Fitting a nanobody to a DUF3859 domain

A protein surface that mixes exposed strands, greasy side chains and charges poses an awkward chemical problem. A binder has to cover the nonpolar parts while replacing the hydrogen bonds that the polar parts make with water. Here the surface belongs to a DUF3859 domain-containing protein from Xanthomonadales, and the binder is a nanobody. Every structure and every effect on binding described here is a computed prediction, not a measurement.

Target: MSSIPLAAIKWHDLPASDIRIAETGISLVIAPYNEASCSYEPRVLRITNAQTISFNMTGTVSAKDLSSMEISTFTYSTAPSGRITGTIGLLPGQAGFWELSFSDAQWELTDA

Starting nanobody: EVQLVESGGGLVQAGGSLRLSCVASGIDVSIILMAWYRQPPGNERDWVATIWRSKEYYADSVKGRFTVSRDNAKNTLYLQMNSLEPEDTATYYCWDLLDTIWGQGTLVTVSS

This is the structural model for those sequences.
């Protein structure tokens, strides 16, 4: 199946899990809620072949807080090629903040 | 399947040093964001250190005394703990990102 459009997702406050951050790419599972079906619909976001990937963190995050990770923001711009440059802000708990940045990357959003 | 096995814990006098090891399989520690957490007796798991490429992040309580590192050839993450204090007594866990399944860890006991 083809990738789901990024614009189809409301990213703010979206539950996030299974986050992997590597030089080769970023992947994470999001769980948008579908009100019509009263169910969560897990999706896998993959960012690959980026020119750069960076990670920053501030504050501390207890192990308990990691189970309640949410996307704060996802901002991006799309090149004519379809590649994206952007930043994902993550709230790993009450006092912490993680920032994932990438440039000129391929992306895919598929069913989990 | 990802497996993380911690070792190197033991009983040490205050002011002493220990090096903990985390041997990984199913992931490549050289390219993944990795972390150490610890759980003091009767308390929640607290964040200790995070390593991403050449960046190292430390909790204030261990900064200057602990060093996180890795040996890519052995797919192993390390935590060098110097100037140990009784308050460092805890079970130490390595972690590859938001996986809520924790292994057995390795116990460090610091006596006064």
């Amino acid at each position: 199946m083809s990738s789901i459009p990024l614009a189809a997702i409301k990213w703010h406050d979206l539950p996030a899990s299974d986050i992997r951050i590597a030089e080769t790419g970023i992947s994470l599972v999001i769980a948008p809620y579908n009100e019509a079906s009263c169910s969560y619909e897990p999706r896998v976001l993959r960012i690959t072949n980026a020119q750069t990937i960076s990670f920053n963190m501030t504050g501390t995050v207890s192990a308990k807080d990691l189970s309640s990770m949410e996307i704060s923001t996802f901002t991006y711009s799309t090149a004519p090629s379809g590649r994206i440059t952007g930043t994902i802000g993550l709230l790993p708990g009450q006092a912490g903040f993680w920032e994932l940045s990438f440039s000129d990357a391929q992306w895919e959003l598929t069913d989990a | 399947e990802v497996q993380l096995v911690e070792s190197g814990g033991g009983l040490v006098q205050a002011g002493g040093s220990l090096r903990l090891s985390c041997v990984a399989s199913g992931i490549d520690v050289s390219i993944i964001l990795m972390a150490w957490y610890r759980q003091p007796p009767g308390n929640e798991r607290d964040w200790v250190a995070t390593i991403w490429r050449s960046k190292e992040y430390y909790a204030d309580s261990v900064k200057g005394r602990f060093t996180v590192s890795r040996d890519n050839a052995k797919n192993t993450l390390y935590l060098q703990m110097n100037s140990l204090e009784p308050e460092d007594t805890a079970t130490y866990y390595c972690w590859d990102l938001l996986d809520t399944i924790w292994g057995q860890g390795t116990l460090v006991t610091v006596s006064s």

Numbering runs sequentially along each chain, without an antibody scheme, and residues are the nanobody's unless assigned to the target. At the start, CDR1 pairs with the target backbone at I21 and E23, CDR2 covers target F55 through M57, and CDR3 reaches target L66 and W98. Framework residues meet the target's short helix around A63. Each trial mutates the incumbent, the best design so far, and is compared with it.

Trial 1, I31L/L97D/L98I, is predicted to be deleterious. The variant cannot be placed reliably on the target, so its contacts are unknown. L97 in CDR3 rests against target W98, and an aspartate there would probably pay a price for shedding water.

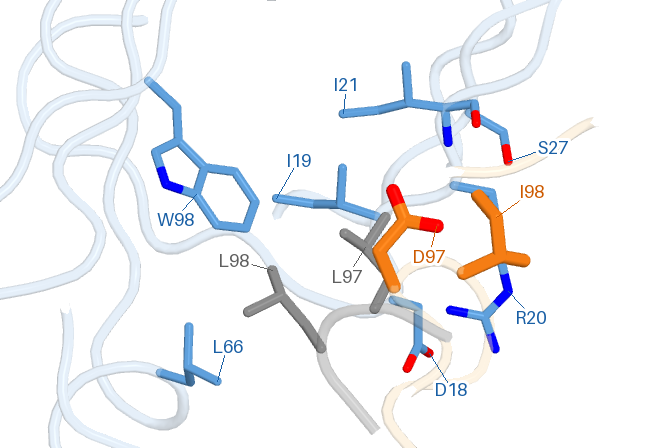
L97D/L98I overlaid on the incumbent's pose near target R20 and W98, with old side chains gray, new ones orange and target residues blue. Here and below, any dashes link polar atoms that lie close in one sampled model; the text follows the consensus of the predictions, so the two can differ.

In trial 2, L33M/Y57H is predicted to be deleterious, with no dependable binding geometry. L33 in CDR1 lies against target I21 and F55, while Y57 in CDR2 covers target F55 and M57 and hydrogen-bonds to target N56. A floppier methionine or a smaller ring could loosen that fit.

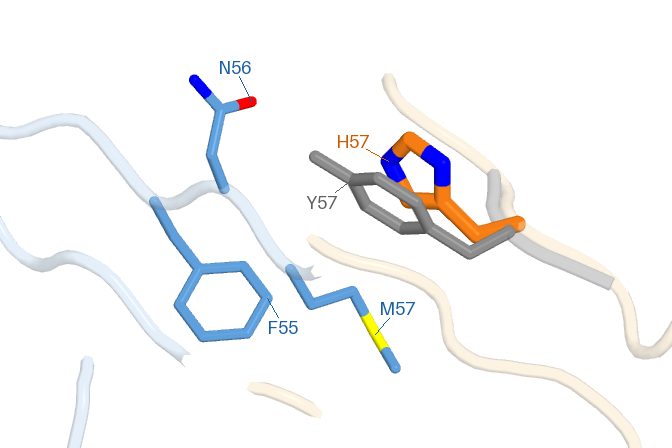
Y57H overlaid on the incumbent's pose beside target F55, N56 and M57.

Trial 3 makes I31L/L97F, which is predicted to be beneficial and becomes the incumbent. L31 keeps the backbone bond to target E23. F97 now reaches target L66 as well as W98, and framework Y37 gains a hydrogen bond to the backbone of target V61. The larger ring plausibly fills a nonpolar gap, though the mutations are not tested separately.

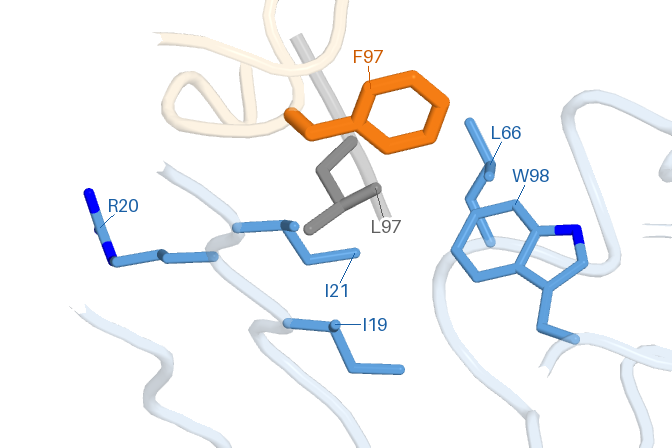
L97F beside target I21, L66 and W98.

L33R/L98G, in trial 4, is predicted to be strongly deleterious and leaves the pose uncertain. Arginine would bring a charge among target I21, F55 and W98, while glycine removes the side chain that leans on target R20.

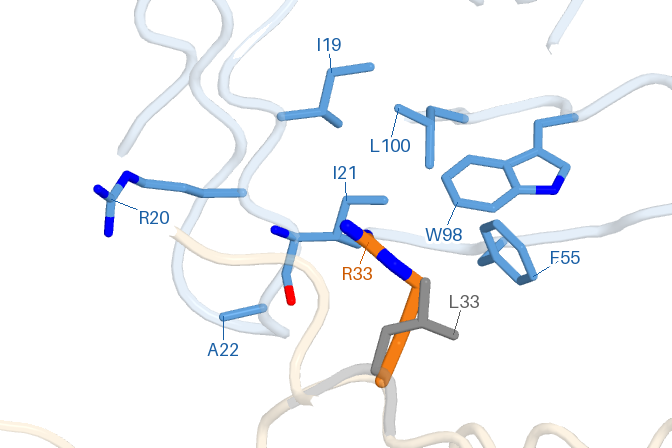
L33R overlaid on the incumbent's pose near target I21, F55 and W98.

Trial 5 brings F97E/L98Y, predicted to be strongly deleterious. No trustworthy complex emerges. Like the earlier aspartate, glutamate seems a poor partner for target L66 and W98, although the tyrosine beside target R20 may contribute.

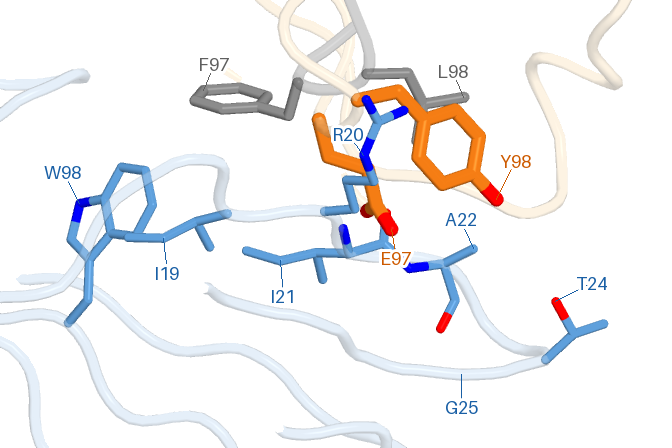
F97E/L98Y overlaid on the incumbent's pose near target R20 and W98.

For trial 6, S30N/F97Y/T100N is predicted to be strongly deleterious, again without a reliable pose. S30 and T100 only graze the target, so suspicion falls on position 97, where even an added hydroxyl may be hard to accommodate.

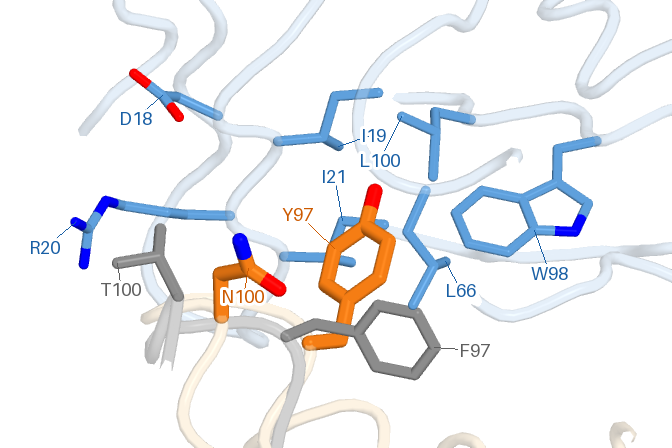
F97Y/T100N overlaid on the incumbent's pose near target D18, L66 and W98.

Trial 7, L33W/L98Q, is predicted to be strongly deleterious, and the binding mode is unresolved. Tryptophan may be too bulky where L33 bonds to the backbone of target I21. Glutamine also changes the surface offered to target R20.

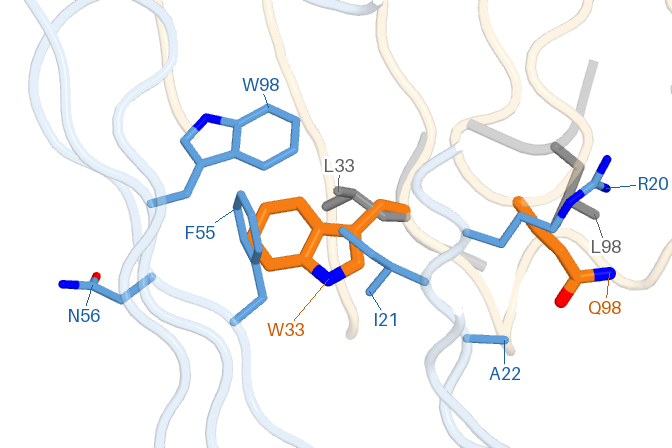
L33W/L98Q overlaid on the incumbent's pose near target R20, I21 and F55.

The R53H/F97W pair of trial 8 is predicted to be strongly deleterious, with no convincing placement. Histidine would give up CDR2's salt bridge to target E23, and tryptophan may overfill the space by target L66 and W98.

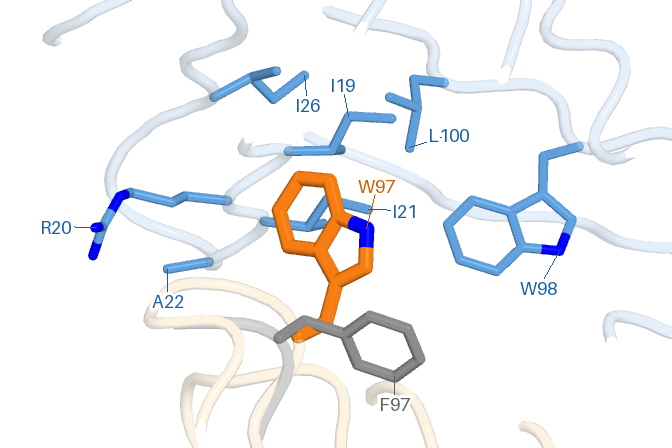
F97W overlaid on the incumbent's pose near target I21 and W98.

In trial 9, L33W/T50W/F97I is predicted to be strongly deleterious. Its pose is unclear, but it adds large rings where L33 meets target F55 and T50 meets target M57, and removes the ring facing target W98. Crowding or lost coverage could be responsible.

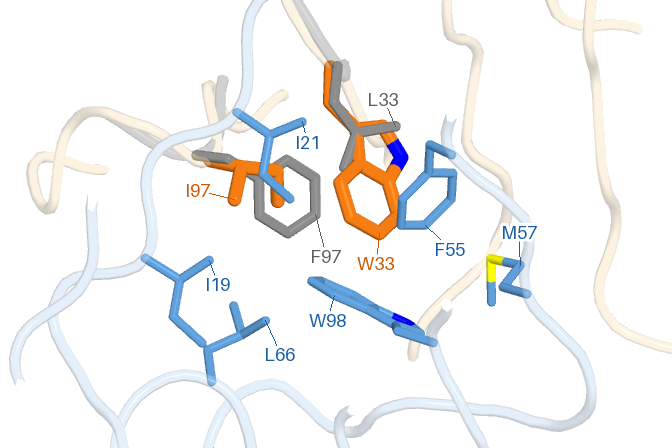
L33W/F97I overlaid on the incumbent's pose near target F55, L66 and W98.

Trial 10, R53H/T100I, is predicted to be strongly beneficial, and the pair is carried forward. H53 trades the salt bridge with target E23 for a hydrogen bond. Where T100 only brushed target D18, I100 lies against target R20, whose long side chain offers some nonpolar surface. L98 shifts from target R20 to A22, and F97 gains a backbone bond to target I21, suggesting that CDR3 settles closer along the strand. Since R53H is tolerated here, F97W looks the likelier problem in trial 8.

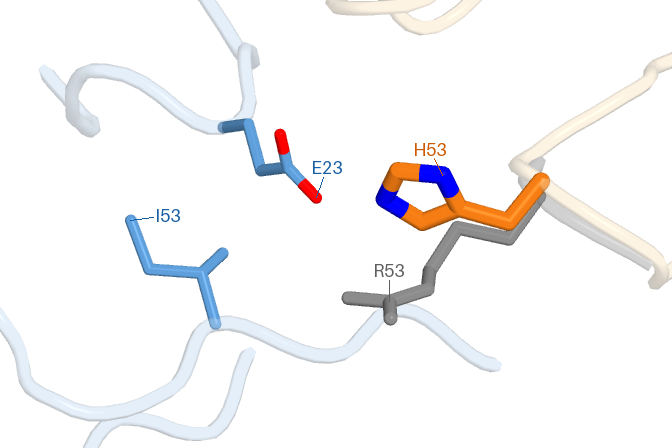
R53H beside target E23 and I53.

L33N/Y57Q, tried in trial 11, is predicted to be strongly deleterious and yields no credible pose. Small polar amides would probably cover target I21, F55 and M57 less well than leucine and tyrosine do.

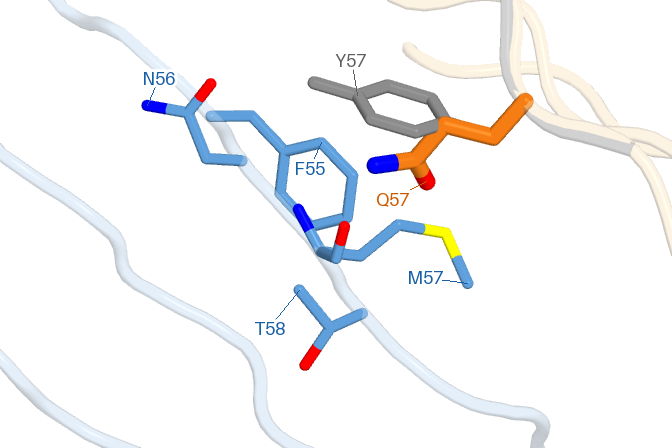
Y57Q overlaid on the incumbent's pose beside target F55, N56 and M57.

Trial 12 combines I32K/F97M/D99T and is predicted to be strongly deleterious. The complex is poorly defined. I32 and D99 make only glancing contacts, so losing the rigid ring against target L66 and W98 is a plausible cause, though the added lysine could matter too.

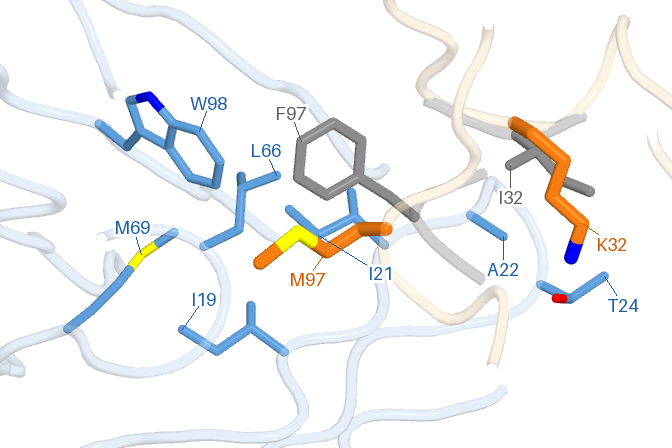
F97M/I32K overlaid on the incumbent's pose near target A22, L66 and W98.

In trial 13, I32V/L33E is predicted to be strongly deleterious, with the pose in doubt. Valine is a modest trim at the interface's edge, whereas glutamate would put a charge against target I21 and F55, making it the likelier cause.

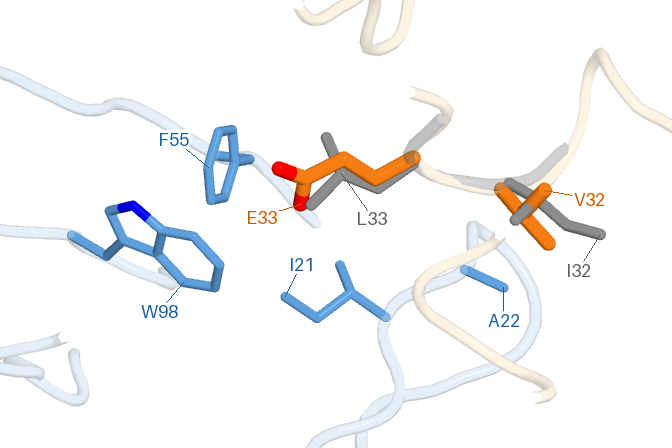
L33E/I32V overlaid on the incumbent's pose near target I21, A22 and F55.

Trial 14, H53R/Y57W/W95F, is predicted to be beneficial and replaces the incumbent. The restored R53 regains its salt bridge with target E23 and bonds to the backbone of target I53. W57 still covers target F55 through M57 and bonds to target N56, but its backbone partner moves from target F55 to M57. F95 keeps the contact with target L66, while K55 loses its bond to the backbone of target F55. The broader ring at 57 may suit this strand, but no single mutation can be credited.

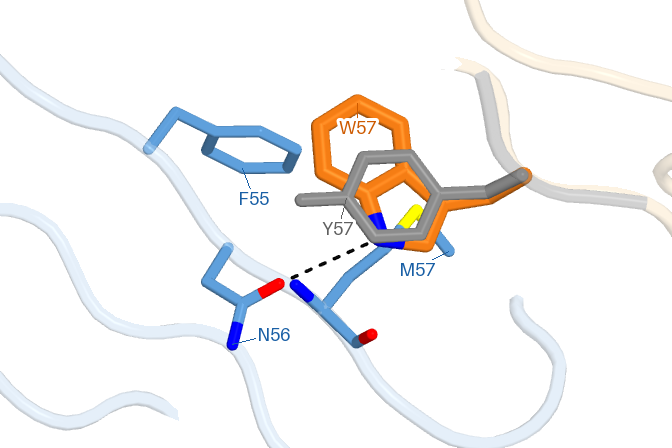
Y57W beside target F55, N56 and M57.

D99E/I100Q, in trial 15, is predicted to be neutral, so the incumbent stays. E99 remains marginal, like D99. Q100 keeps isoleucine's contacts with target D18 and R20 and adds a hydrogen bond to the backbone of target I19, which may only repay the cost of displacing water.

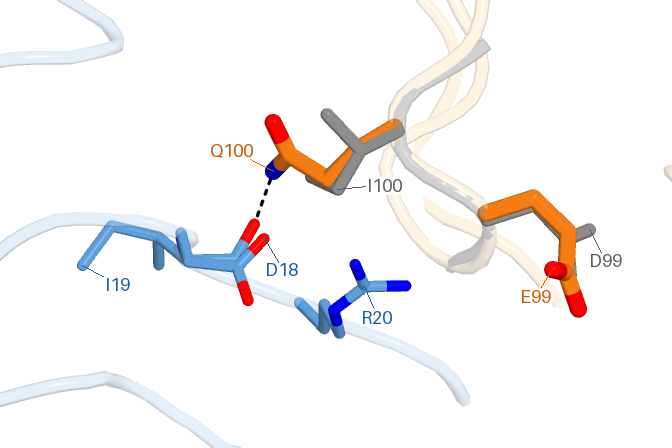
I100Q/D99E beside target D18, I19 and R20.

Trial 16 makes T50L/K55Y, predicted to be strongly deleterious. L50 touches target F55 in addition to M57, while Y55 loses even the lysine's faint contact with target F55 and N56. These changes do not explain so large a drop.

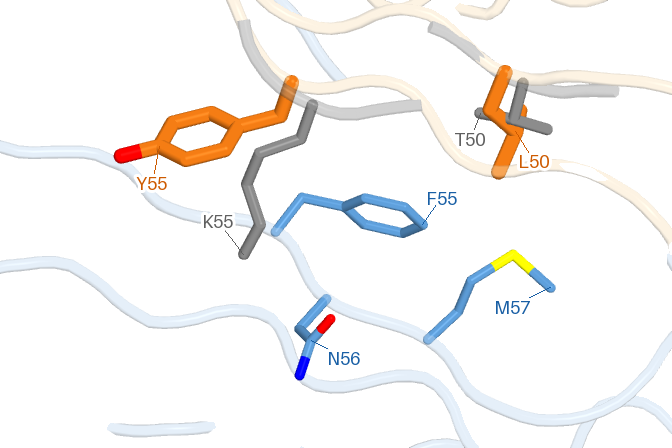
T50L/K55Y near target F55, N56 and M57.

In trial 17, L31V/L98I/I100F is predicted to be strongly deleterious. I98 keeps leucine's contacts, but F100 leaves target R20 for L66. V31 loses the backbone bond to target E23, L33 loses its bond to target I21, and the R53 salt bridge breaks. The nanobody appears to peel away from the strand.

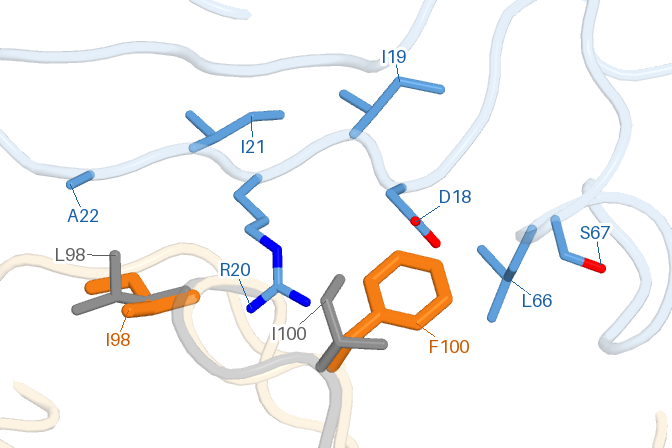
I100F/L98I near target D18, R20, A22 and L66.

Trial 18, L98N/D99S, is predicted to be deleterious. N98 retains the contacts with target R20 and A22, and S99 stays peripheral. However, L33 loses its backbone bond to target I21, hinting that changes in CDR3 can unsettle CDR1.

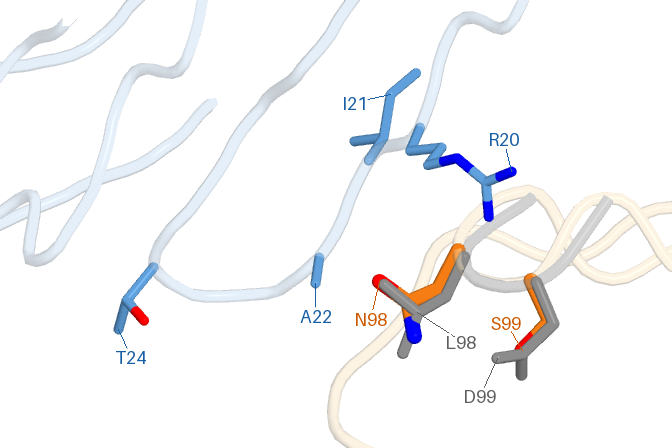
L98N/D99S near target R20, I21 and A22.

With trial 19, W57K/L98A is predicted to be strongly deleterious. K57 only skims target N56 and M57, losing tryptophan's broad contact and hydrogen bonds. A98 keeps the backbone bond to target R20 but no longer reaches target A22, and framework W47 leaves target T60. Lost surface coverage is the likely explanation.

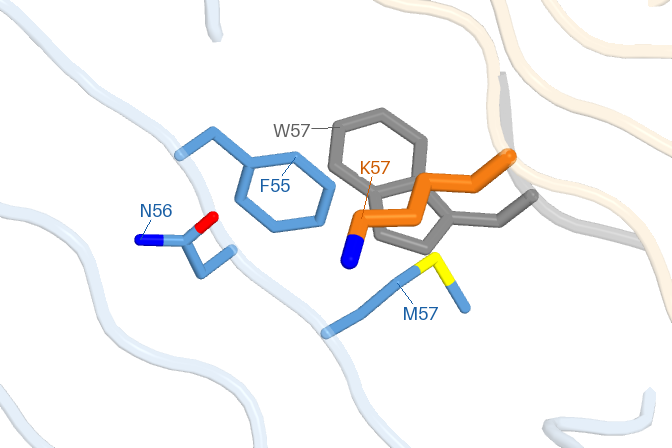
W57K beside target F55, N56 and M57.

The best design overall comes from trial 14 and carries I31L/Y57W/W95F/L97F/T100I. Its interface is modelled with confidence, and it is predicted to be much better than the start.

Final nanobody: EVQLVESGGGLVQAGGSLRLSCVASGIDVSLILMAWYRQPPGNERDWVATIWRSKEWYADSVKGRFTVSRDNAKNTLYLQMNSLEPEDTATYYCFDFLDIIWGQGTLVTVSS

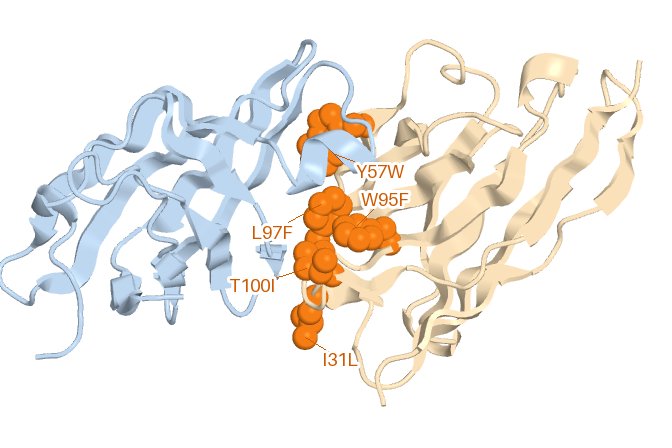
The final complex, with the target pale blue, the nanobody pale orange and side chains that differ from the start as orange spheres.

The predictions favor a binder that preserves backbone hydrogen bonds to target R20 through E23, made here by L31, L33, F97 and L98. They favor leucine at 33 against target I21 and F55, phenylalanine at 97 against target L66 and W98, and leucine at 98 over target A22. Position 57 suits a large aromatic that can hydrogen-bond along target F55 through M57, and arginine or histidine at 53 can partner target E23. Position 100 accepts isoleucine or glutamine beside target R20. Around these, W52 covers target I21 and F55, while Y37, R45, W47, F95 and W102 hold the target's stretch from T60 to L66.

The predictions disfavor charge, polar side chains or extra bulk at 33 and 97, loss of the large ring at 57, and enlarging 50 and 55 together. Because every trial combines mutations, these preferences are inferences from recurring patterns.